Mutating a nanobody against a DUF4144 family protein

The target is a DUF4144 family protein from Photobacterium sanguinicancri: MVSWPAILKLEGDSELTYFASQAQWNDSDDVHQAIYSDEDMLIDVTGKIFKLLEQPTQASLSMPEPVPSSSTIQLRSDNTSLYLDQICDLIKLHQSCIGDCCIAKISFPSIKHAIQSLAPAK

The starting binder is a nanobody: EVQLQASGGGLVQPGGSLRLSCAASGITSDFDSMSWYRQAPGKQREVVATIFLNGSTHYQDSVEGRFTISRDMAKNTVYLQMNSLKPEDTAVYFCNALKIDPSIKVYWGQGTQVTVSS

Predicted starting complex, target first:
Amino acid sequence: MVSWPAILKLEGDSELTYFASQAQWNDSDDVHQAIYSDEDMLIDVTGKIFKLLEQPTQASLSMPEPVPSSSTIQLRSDNTSLYLDQICDLIKLHQSCIGDCCIAKISFPSIKHAIQSLAPAK
Amino acid sequence: EVQLQASGGGLVQPGGSLRLSCAASGITSDFDSMSWYRQAPGKQREVVATIFLNGSTHYQDSVEGRFTISRDMAKNTVYLQMNSLKPEDTAVYFCNALKIDPSIKVYWGQGTQVTVSS
Repeated sequence: MVSWPAILKLEGDSELTYFASQAQWNDSDDVHQAIYSDEDMLIDVTGKIFKLLEQPTQASLSMPEPVPSSSTIQLRSDNTSLYLDQICDLIKLHQSCIGDCCIAKISFPSIKHAIQSLAPAK
Repeated sequence: EVQLQASGGGLVQPGGSLRLSCAASGITSDFDSMSWYRQAPGKQREVVATIFLNGSTHYQDSVEGRFTISRDMAKNTVYLQMNSLKPEDTAVYFCNALKIDPSIKVYWGQGTQVTVSS
């Protein structure tokens, strides 16, 4: 079970994508139509790593559900987790990628604060 | 191809000691962290100790003060010195390595059995 908010890290890409909730994740059509590799991962607010698995949806593929993500990406964890310092390292790479170079010292008091720093500005 | 080879498990009496080793091969750069995990029968795999590239360490509360993780950078080998072993330390111990940049890559070694019994 993912503990939101979470960030998506794609293979070979330093840019991170923030998701505030399960509802936002479920409503992101681009996410559920993408093709993922074994190195694409979602990292939740506890630091837990989730693999993204393309699954044929269960028997509900034939069901007329309102707004079904019938080719839903399944999230699976092997209980590997990142520590705060490692998440801060990911954020440093992200900031470099989007043109905020030279943020040499990124430090947060918790993983929650670190991930929330990636939330879109209000 | 990256491979992690864990060794050093065995049978030991309560209060005894063991030293686990995990040798990495097939790498071209250092891991950001290396860890020992353990899995007791019927339980989920859990992290026991981690050592980071900068030499800092983190321990599960139940093993802190008894276990010491260390790393030989020249040999790409991580060690777990386990002292004052208790029956609840009985598990299969797994070596894990993590790269973060440019991509997150997780590597697992084969398990080595540790049994603490009188």

The site on the target includes a helix bearing Asp85, Gln86, Leu90 and Leu93, with Tyr83 in the loop just before it. Strands contribute Lys9, Met41, Ile43 and Thr80 to Leu82, and other loops add Glu11 to Ser14 and Glu39. The nanobody meets this surface mainly through its three binding loops, CDR1 to CDR3. Residues are numbered sequentially along each chain, not by an antibody scheme.

All structures and outcomes here are computed predictions, not measurements. Each trial mutates the parent sequence, meaning the best design so far.

In CDR3, Pro102 hydrogen-bonds through its backbone to target Lys9, Ser103 touches target Glu11 and bonds to the Gly12 backbone, and Lys105 forms a salt bridge with target Glu39. Is the P102V, S103T, K105R variant predicted to strengthen or weaken binding?

Result: Predicted to strengthen it, and all three mutations are kept. Val102 and Thr103 retain the hydrogen bonds and add contact with target Gly12, Asp13 and Glu39. Arg105 loses the salt bridge, and some other CDR3 contacts loosen. A closer fit to the target's loops may outweigh these losses, though no single mutation can be credited.

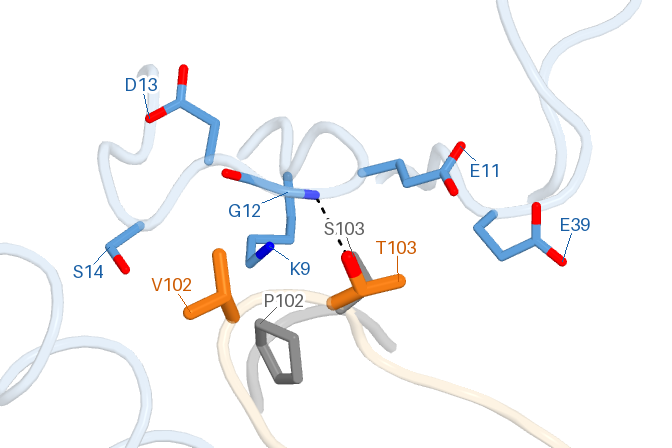
S103T and P102V beside target Lys9, Glu11 to Ser14 and Glu39, with old side chains gray, new ones orange and target residues blue. Only one of the repeated predictions is pictured each time, with dashes for its possible hydrogen bonds; the text goes by what most predictions agree on, which may be fewer bonds.

Binder Asp30 has no steady target contact, Phe52 lies against target Tyr83 and Gln86, and His58 touches and hydrogen-bonds to that same tyrosine. Are D30P, F52L and H58V together harmful or helpful?

Result: Very harmful, by prediction, so the parent sequence stays. The nanobody can no longer be placed reliably, leaving no contacts to inspect. Losing the histidine's bond or distorting CDR1 with proline could be responsible.

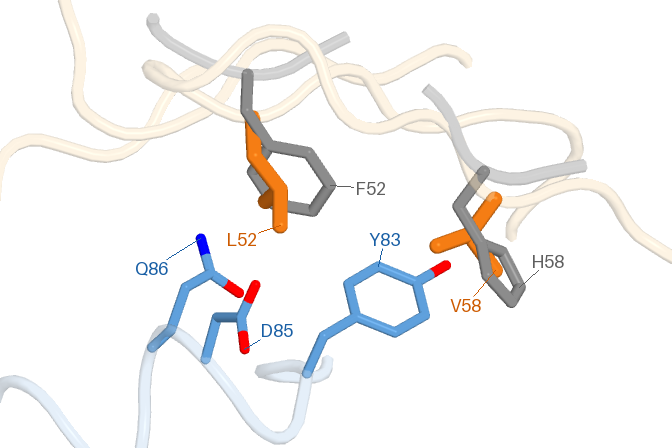
F52L and H58V beside target Tyr83, Asp85 and Gln86.

Consider D32S in CDR1, where Asp32 makes no consistent contact with the target. Does it raise, lower, or preserve binding?

Result: It lowers predicted binding and is set aside. Ser32 gains a hydrogen bond to target Gln86, so the contacts do not explain the decline.

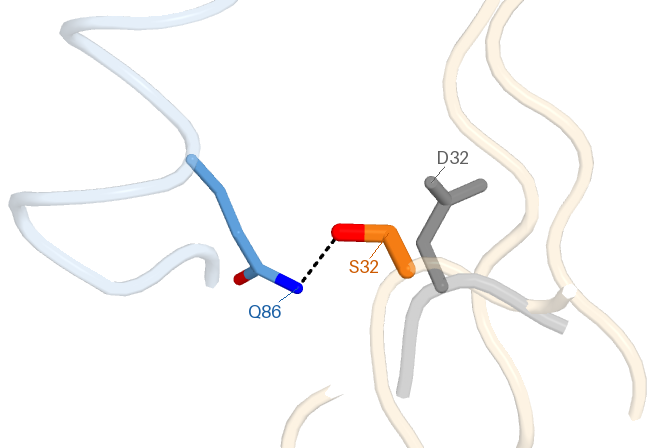
D32S beside target Gln86.

Phe52 in CDR2 rests on target Tyr83 and Gln86, while Leu98 in CDR3 only grazes target Thr80 to Leu82 and Gln86. Is the F52L, L98I variant predicted to strengthen or weaken binding?

Result: Predicted to strengthen it, and both mutations are carried forward. Leu52 still meets target Tyr83, and Ile98 settles against target Leu82. Binder Ile100 and Ile104 regain contact with target Leu90 and Lys9, suggesting a better-seated CDR3. Meanwhile, binder Tyr37 and Val106 loosen around target Thr80, and binder Asp32 now sits near the like-charged target Asp89.

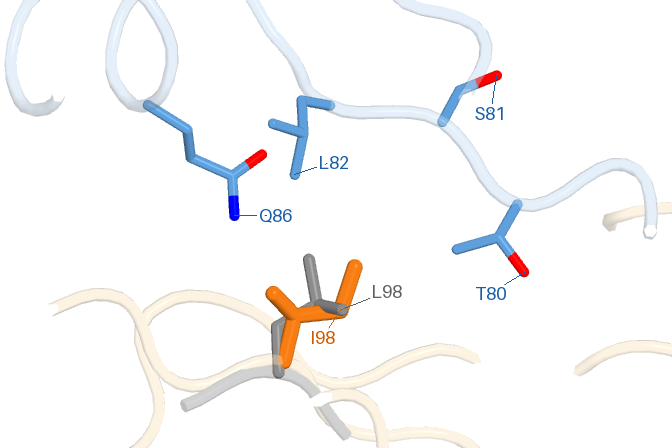
L98I beside target Thr80, Ser81, Leu82 and Gln86.

Binder Thr50 and His58 both touch target Tyr83, with Thr50 also hydrogen-bonding to it, and binder Ile100 lies against target Gln86 and Leu90. Is combining T50L, H58Y and I100Y harmful or helpful?

Result: Very harmful in the model, and the set is dropped. No dependable complex emerges. Leucine cannot make threonine's side-chain hydrogen bond, and the tyrosines may crowd the interface.

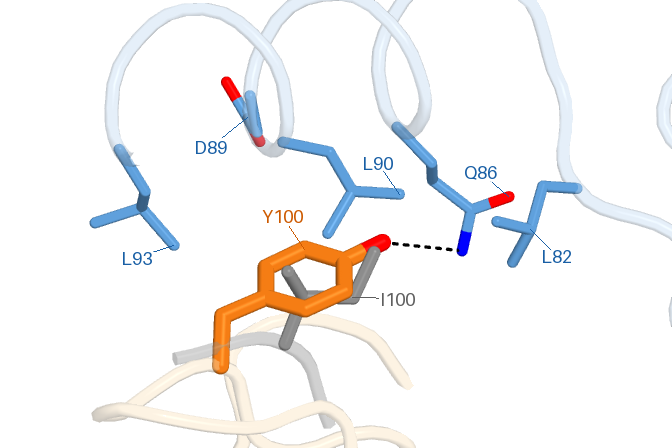
I100Y beside target Leu82, Gln86, Asp89, Leu90 and Leu93.

Consider the reversion T103S. Binder Thr103 touches target Glu11 and Glu39 and bonds to the Gly12 backbone. Does the mutation raise, lower, or preserve binding?

Result: It roughly preserves predicted binding, and the parent sequence keeps threonine. Ser103 holds the hydrogen bond but loses the glutamate contacts, while binder Val102 trades contact with target Asp13 for a backbone bond to Gly12. Threonine's methyl group seems dispensable.

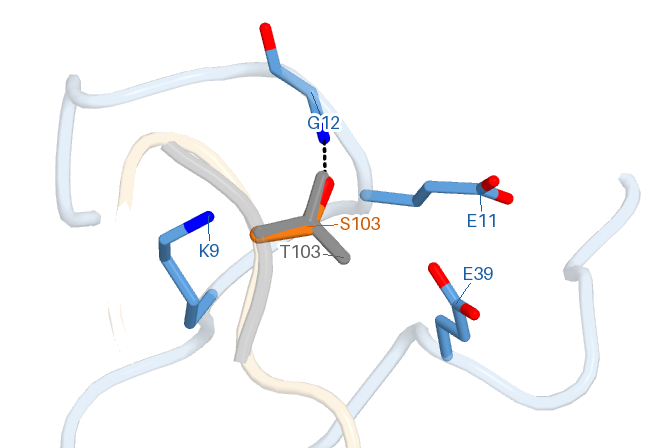
T103S beside target Lys9, Glu11, Gly12 and Glu39.

Binder Val106 just brushes target Thr80. Is the V106T variant predicted to strengthen or weaken binding?

Result: Predicted to weaken it, so valine stays. Thr106 makes similarly light contact, and binder Tyr37 returns to target Thr80, but binder Ile100 loses target Leu90. The cost may be indirect, through that lost hydrophobic contact.

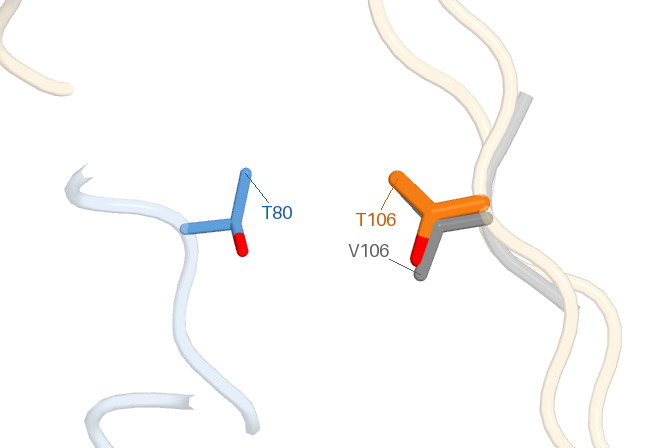
V106T beside target Thr80.

Binder Thr50 bonds to target Tyr83, Ile100 meets target Gln86 and Leu90, and Thr103 contacts target Glu11, Gly12 and Glu39. Are T50E, I100L and T103V together harmful or helpful?

Result: Predicted to be very harmful, and none is kept. The binding position becomes uncertain. Glutamate brings negative charge to an already acidic site and valine removes a hydroxyl, but these effects cannot be separated from the reshaping at position 100.

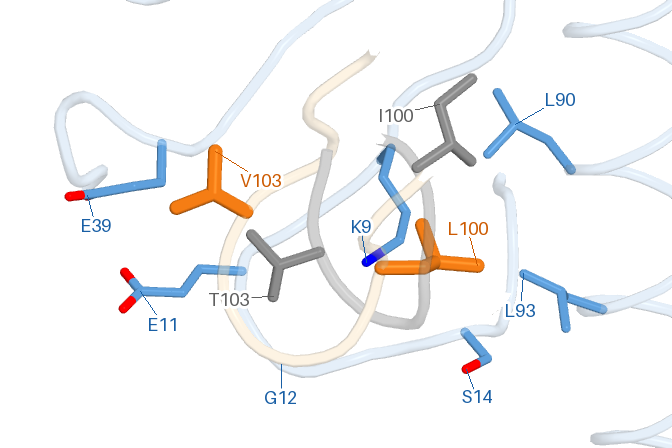
T103V and I100L among target Lys9, Glu11, Gly12, Glu39, Leu90 and Leu93.

Consider L52S, D101A and R105L. Binder Leu52 leans on target Tyr83, while Asp101 and Arg105 only skim target Leu93 and Glu39, respectively. Does the set raise, lower, or preserve binding?

Result: It sharply lowers predicted binding and is discarded. The model finds no convincing arrangement. Serine may be too small to cover target Tyr83, and losing arginine removes a positive charge near the target's glutamates.

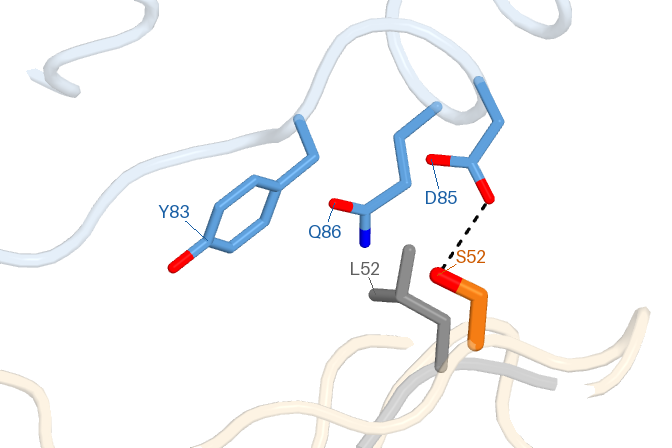
L52S beside target Tyr83, Asp85 and Gln86.

Binder Thr50 and His58 sit against target Tyr83, and binder Asn96 lightly touches target Thr80. Is the T50F, H58Y, N96L variant predicted to strengthen or weaken binding?

Result: Predicted to weaken it greatly, leaving the parent sequence unchanged. With no trustworthy complex, the cause is a guess: larger rings may not fit around target Tyr83, and phenylalanine lacks threonine's hydroxyl.

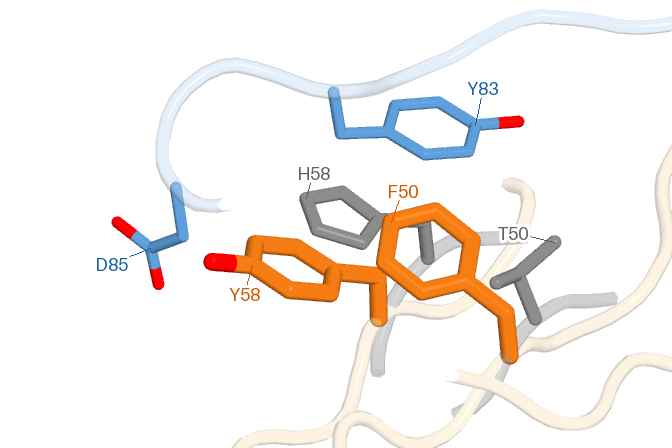
T50F and H58Y beside target Tyr83 and Asp85.

Binder Asp32 lies close to target Asp89, another negative charge. Is D32Q harmful or helpful?

Result: Harmful, by prediction, and it is not kept. Gln32 only grazes target Gln86, while binder Leu52 and Val106 gain contact with target Asp85 and Thr80. These contacts do not account for the loss, but removing the charge is apparently not enough.

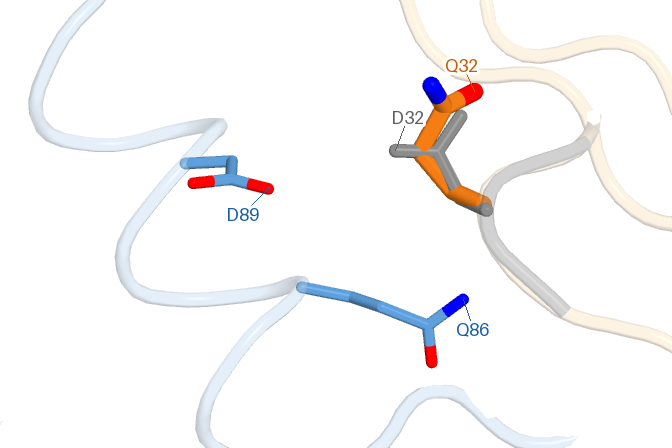
D32Q beside target Gln86 and Asp89.

Consider N54S in CDR2, where Asn54 hydrogen-bonds to target Asp85. Does it raise, lower, or preserve binding?

Result: It raises predicted binding and joins the parent sequence. Ser54 hardly reaches target Asp85, so the contacts offer no clear reason. Perhaps the old bond did not repay the cost of shedding water.

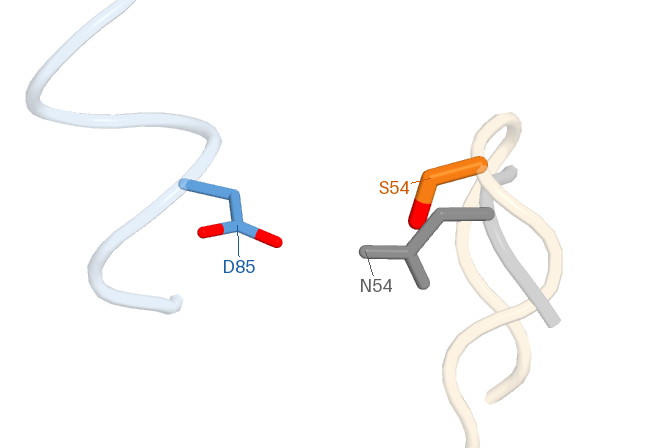
N54S beside target Asp85.

In this parent sequence, Ser54 skims target Asp85, Ile98 rests on target Leu82, and Arg105 forms a salt bridge with target Glu39. Is the S54T, I98S, R105L variant predicted to strengthen or weaken binding?

Result: Predicted to weaken it greatly, and all three are dropped. The nanobody has no reliable placement, plausibly because a hydrophobic contact and a charge pair are removed together.

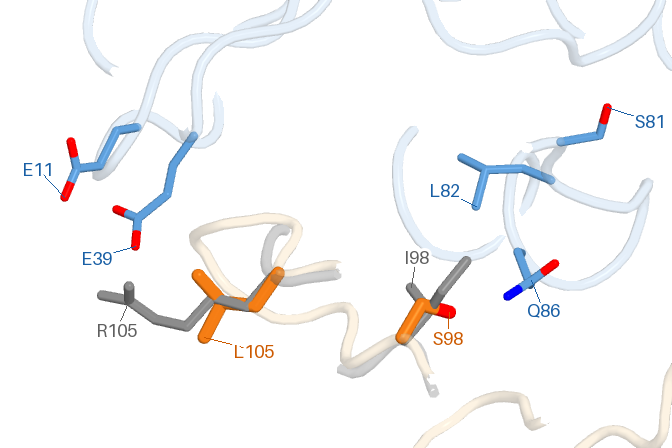
I98S and R105L among target Glu11, Glu39, Ser81, Leu82 and Gln86.

Binder Val102 bonds through its backbone to target Lys9 and touches target Gly12 and Asp13. Is V102Q harmful or helpful?

Result: Neither, apparently. Predicted binding stays about the same, and valine remains. Gln102 keeps the bond to target Lys9 and adds backbone bonds with target Gly12 and Asp13. A position that works largely through its backbone can probably accept varied side chains.

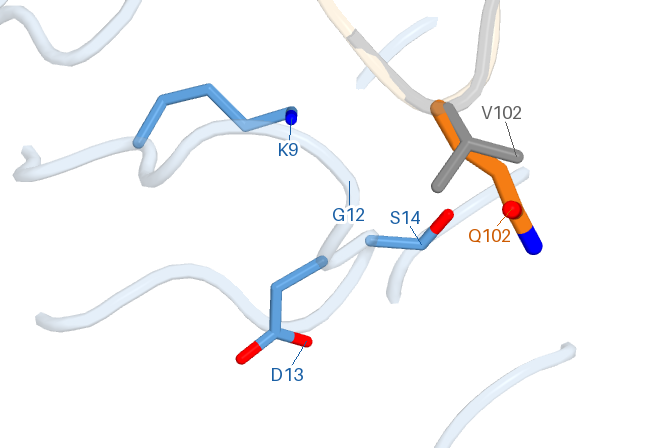
V102Q beside target Lys9, Gly12, Asp13 and Ser14.

Consider D32S on the current parent sequence, where Asp32 sits near target Asp89. Does it raise, lower, or preserve binding?

Result: It raises predicted binding and is kept. Ser32 hydrogen-bonds to target Gln86, just as it did when this mutation fared worse. The difference may be that it now also relieves a charge repulsion. Glutamine removed the charge without making the bond, so both effects may be needed.

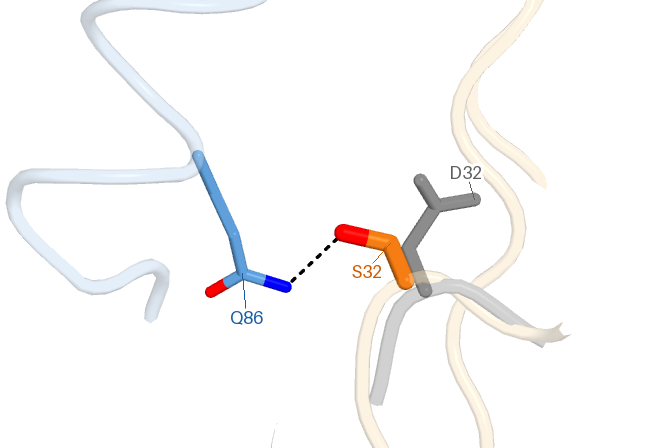
D32S beside target Gln86.

Binder Leu52 now nestles against target Tyr83, Asp85 and Gln86. Is the L52Y variant predicted to strengthen or weaken binding?

Result: Predicted to weaken it greatly, so leucine stays. Tyr52 still touches target Tyr83 and Gln86, but binder Thr50 loses both its contact and its hydrogen bond with Tyr83. The larger side chain probably disrupts that neighboring pair.

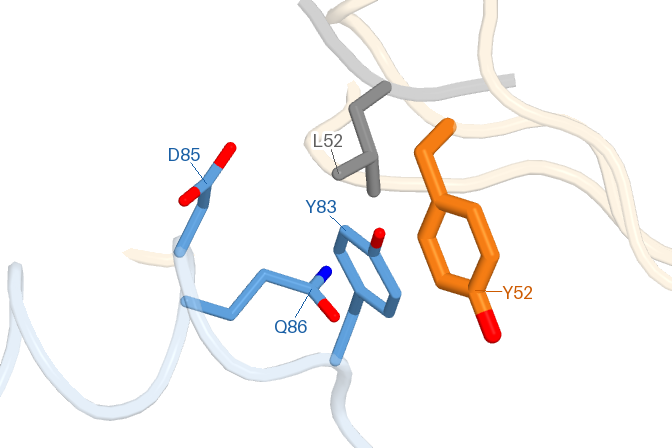
L52Y beside target Tyr83, Asp85 and Gln86.

The best design carries D32S, F52L, N54S, L98I, P102V, S103T and K105R. Its interface is modelled with confidence, and its predicted binding is far better than that of the starting nanobody.

Its sequence is: EVQLQASGGGLVQPGGSLRLSCAASGITSDFSSMSWYRQAPGKQREVVATILLSGSTHYQDSVEGRFTISRDMAKNTVYLQMNSLKPEDTAVYFCNAIKIDVTIRVYWGQGTQVTVSS

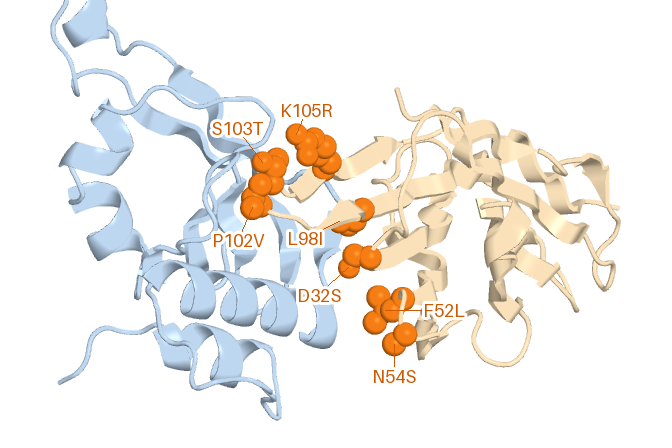
The final complex, with the target pale blue, the binder pale orange and side chains that differ from the start as orange spheres.

Around target Tyr83, the predictions favor a hydrogen-bonding threonine at binder position 50, a moderately sized hydrophobic residue such as leucine at 52, and histidine at 58. Every variant replacing Thr50 or His58 fares far worse, though always alongside other mutations. At 54 they prefer serine to asparagine. They also favor serine at 32, where it joins binder Ser33 in bonding to target Gln86, but only in the later design, where aspartate would sit near target Asp89.

In CDR3, the favored design sets isoleucines 98, 100 and 104 against the target's hydrophobic Leu82, Leu90 and Met41, although 104 is never varied. Positions 102 and 103 accept the substitutions that keep their hydrogen bonds to target Lys9 and Gly12. The predictions argue against tyrosine at 52, glutamine at 32 and threonine at 106. Less directly, through combined mutations, they caution against adding bulk or negative charge near target Tyr83, shrinking 52 or 98 to serine, and removing the positive charge at 105.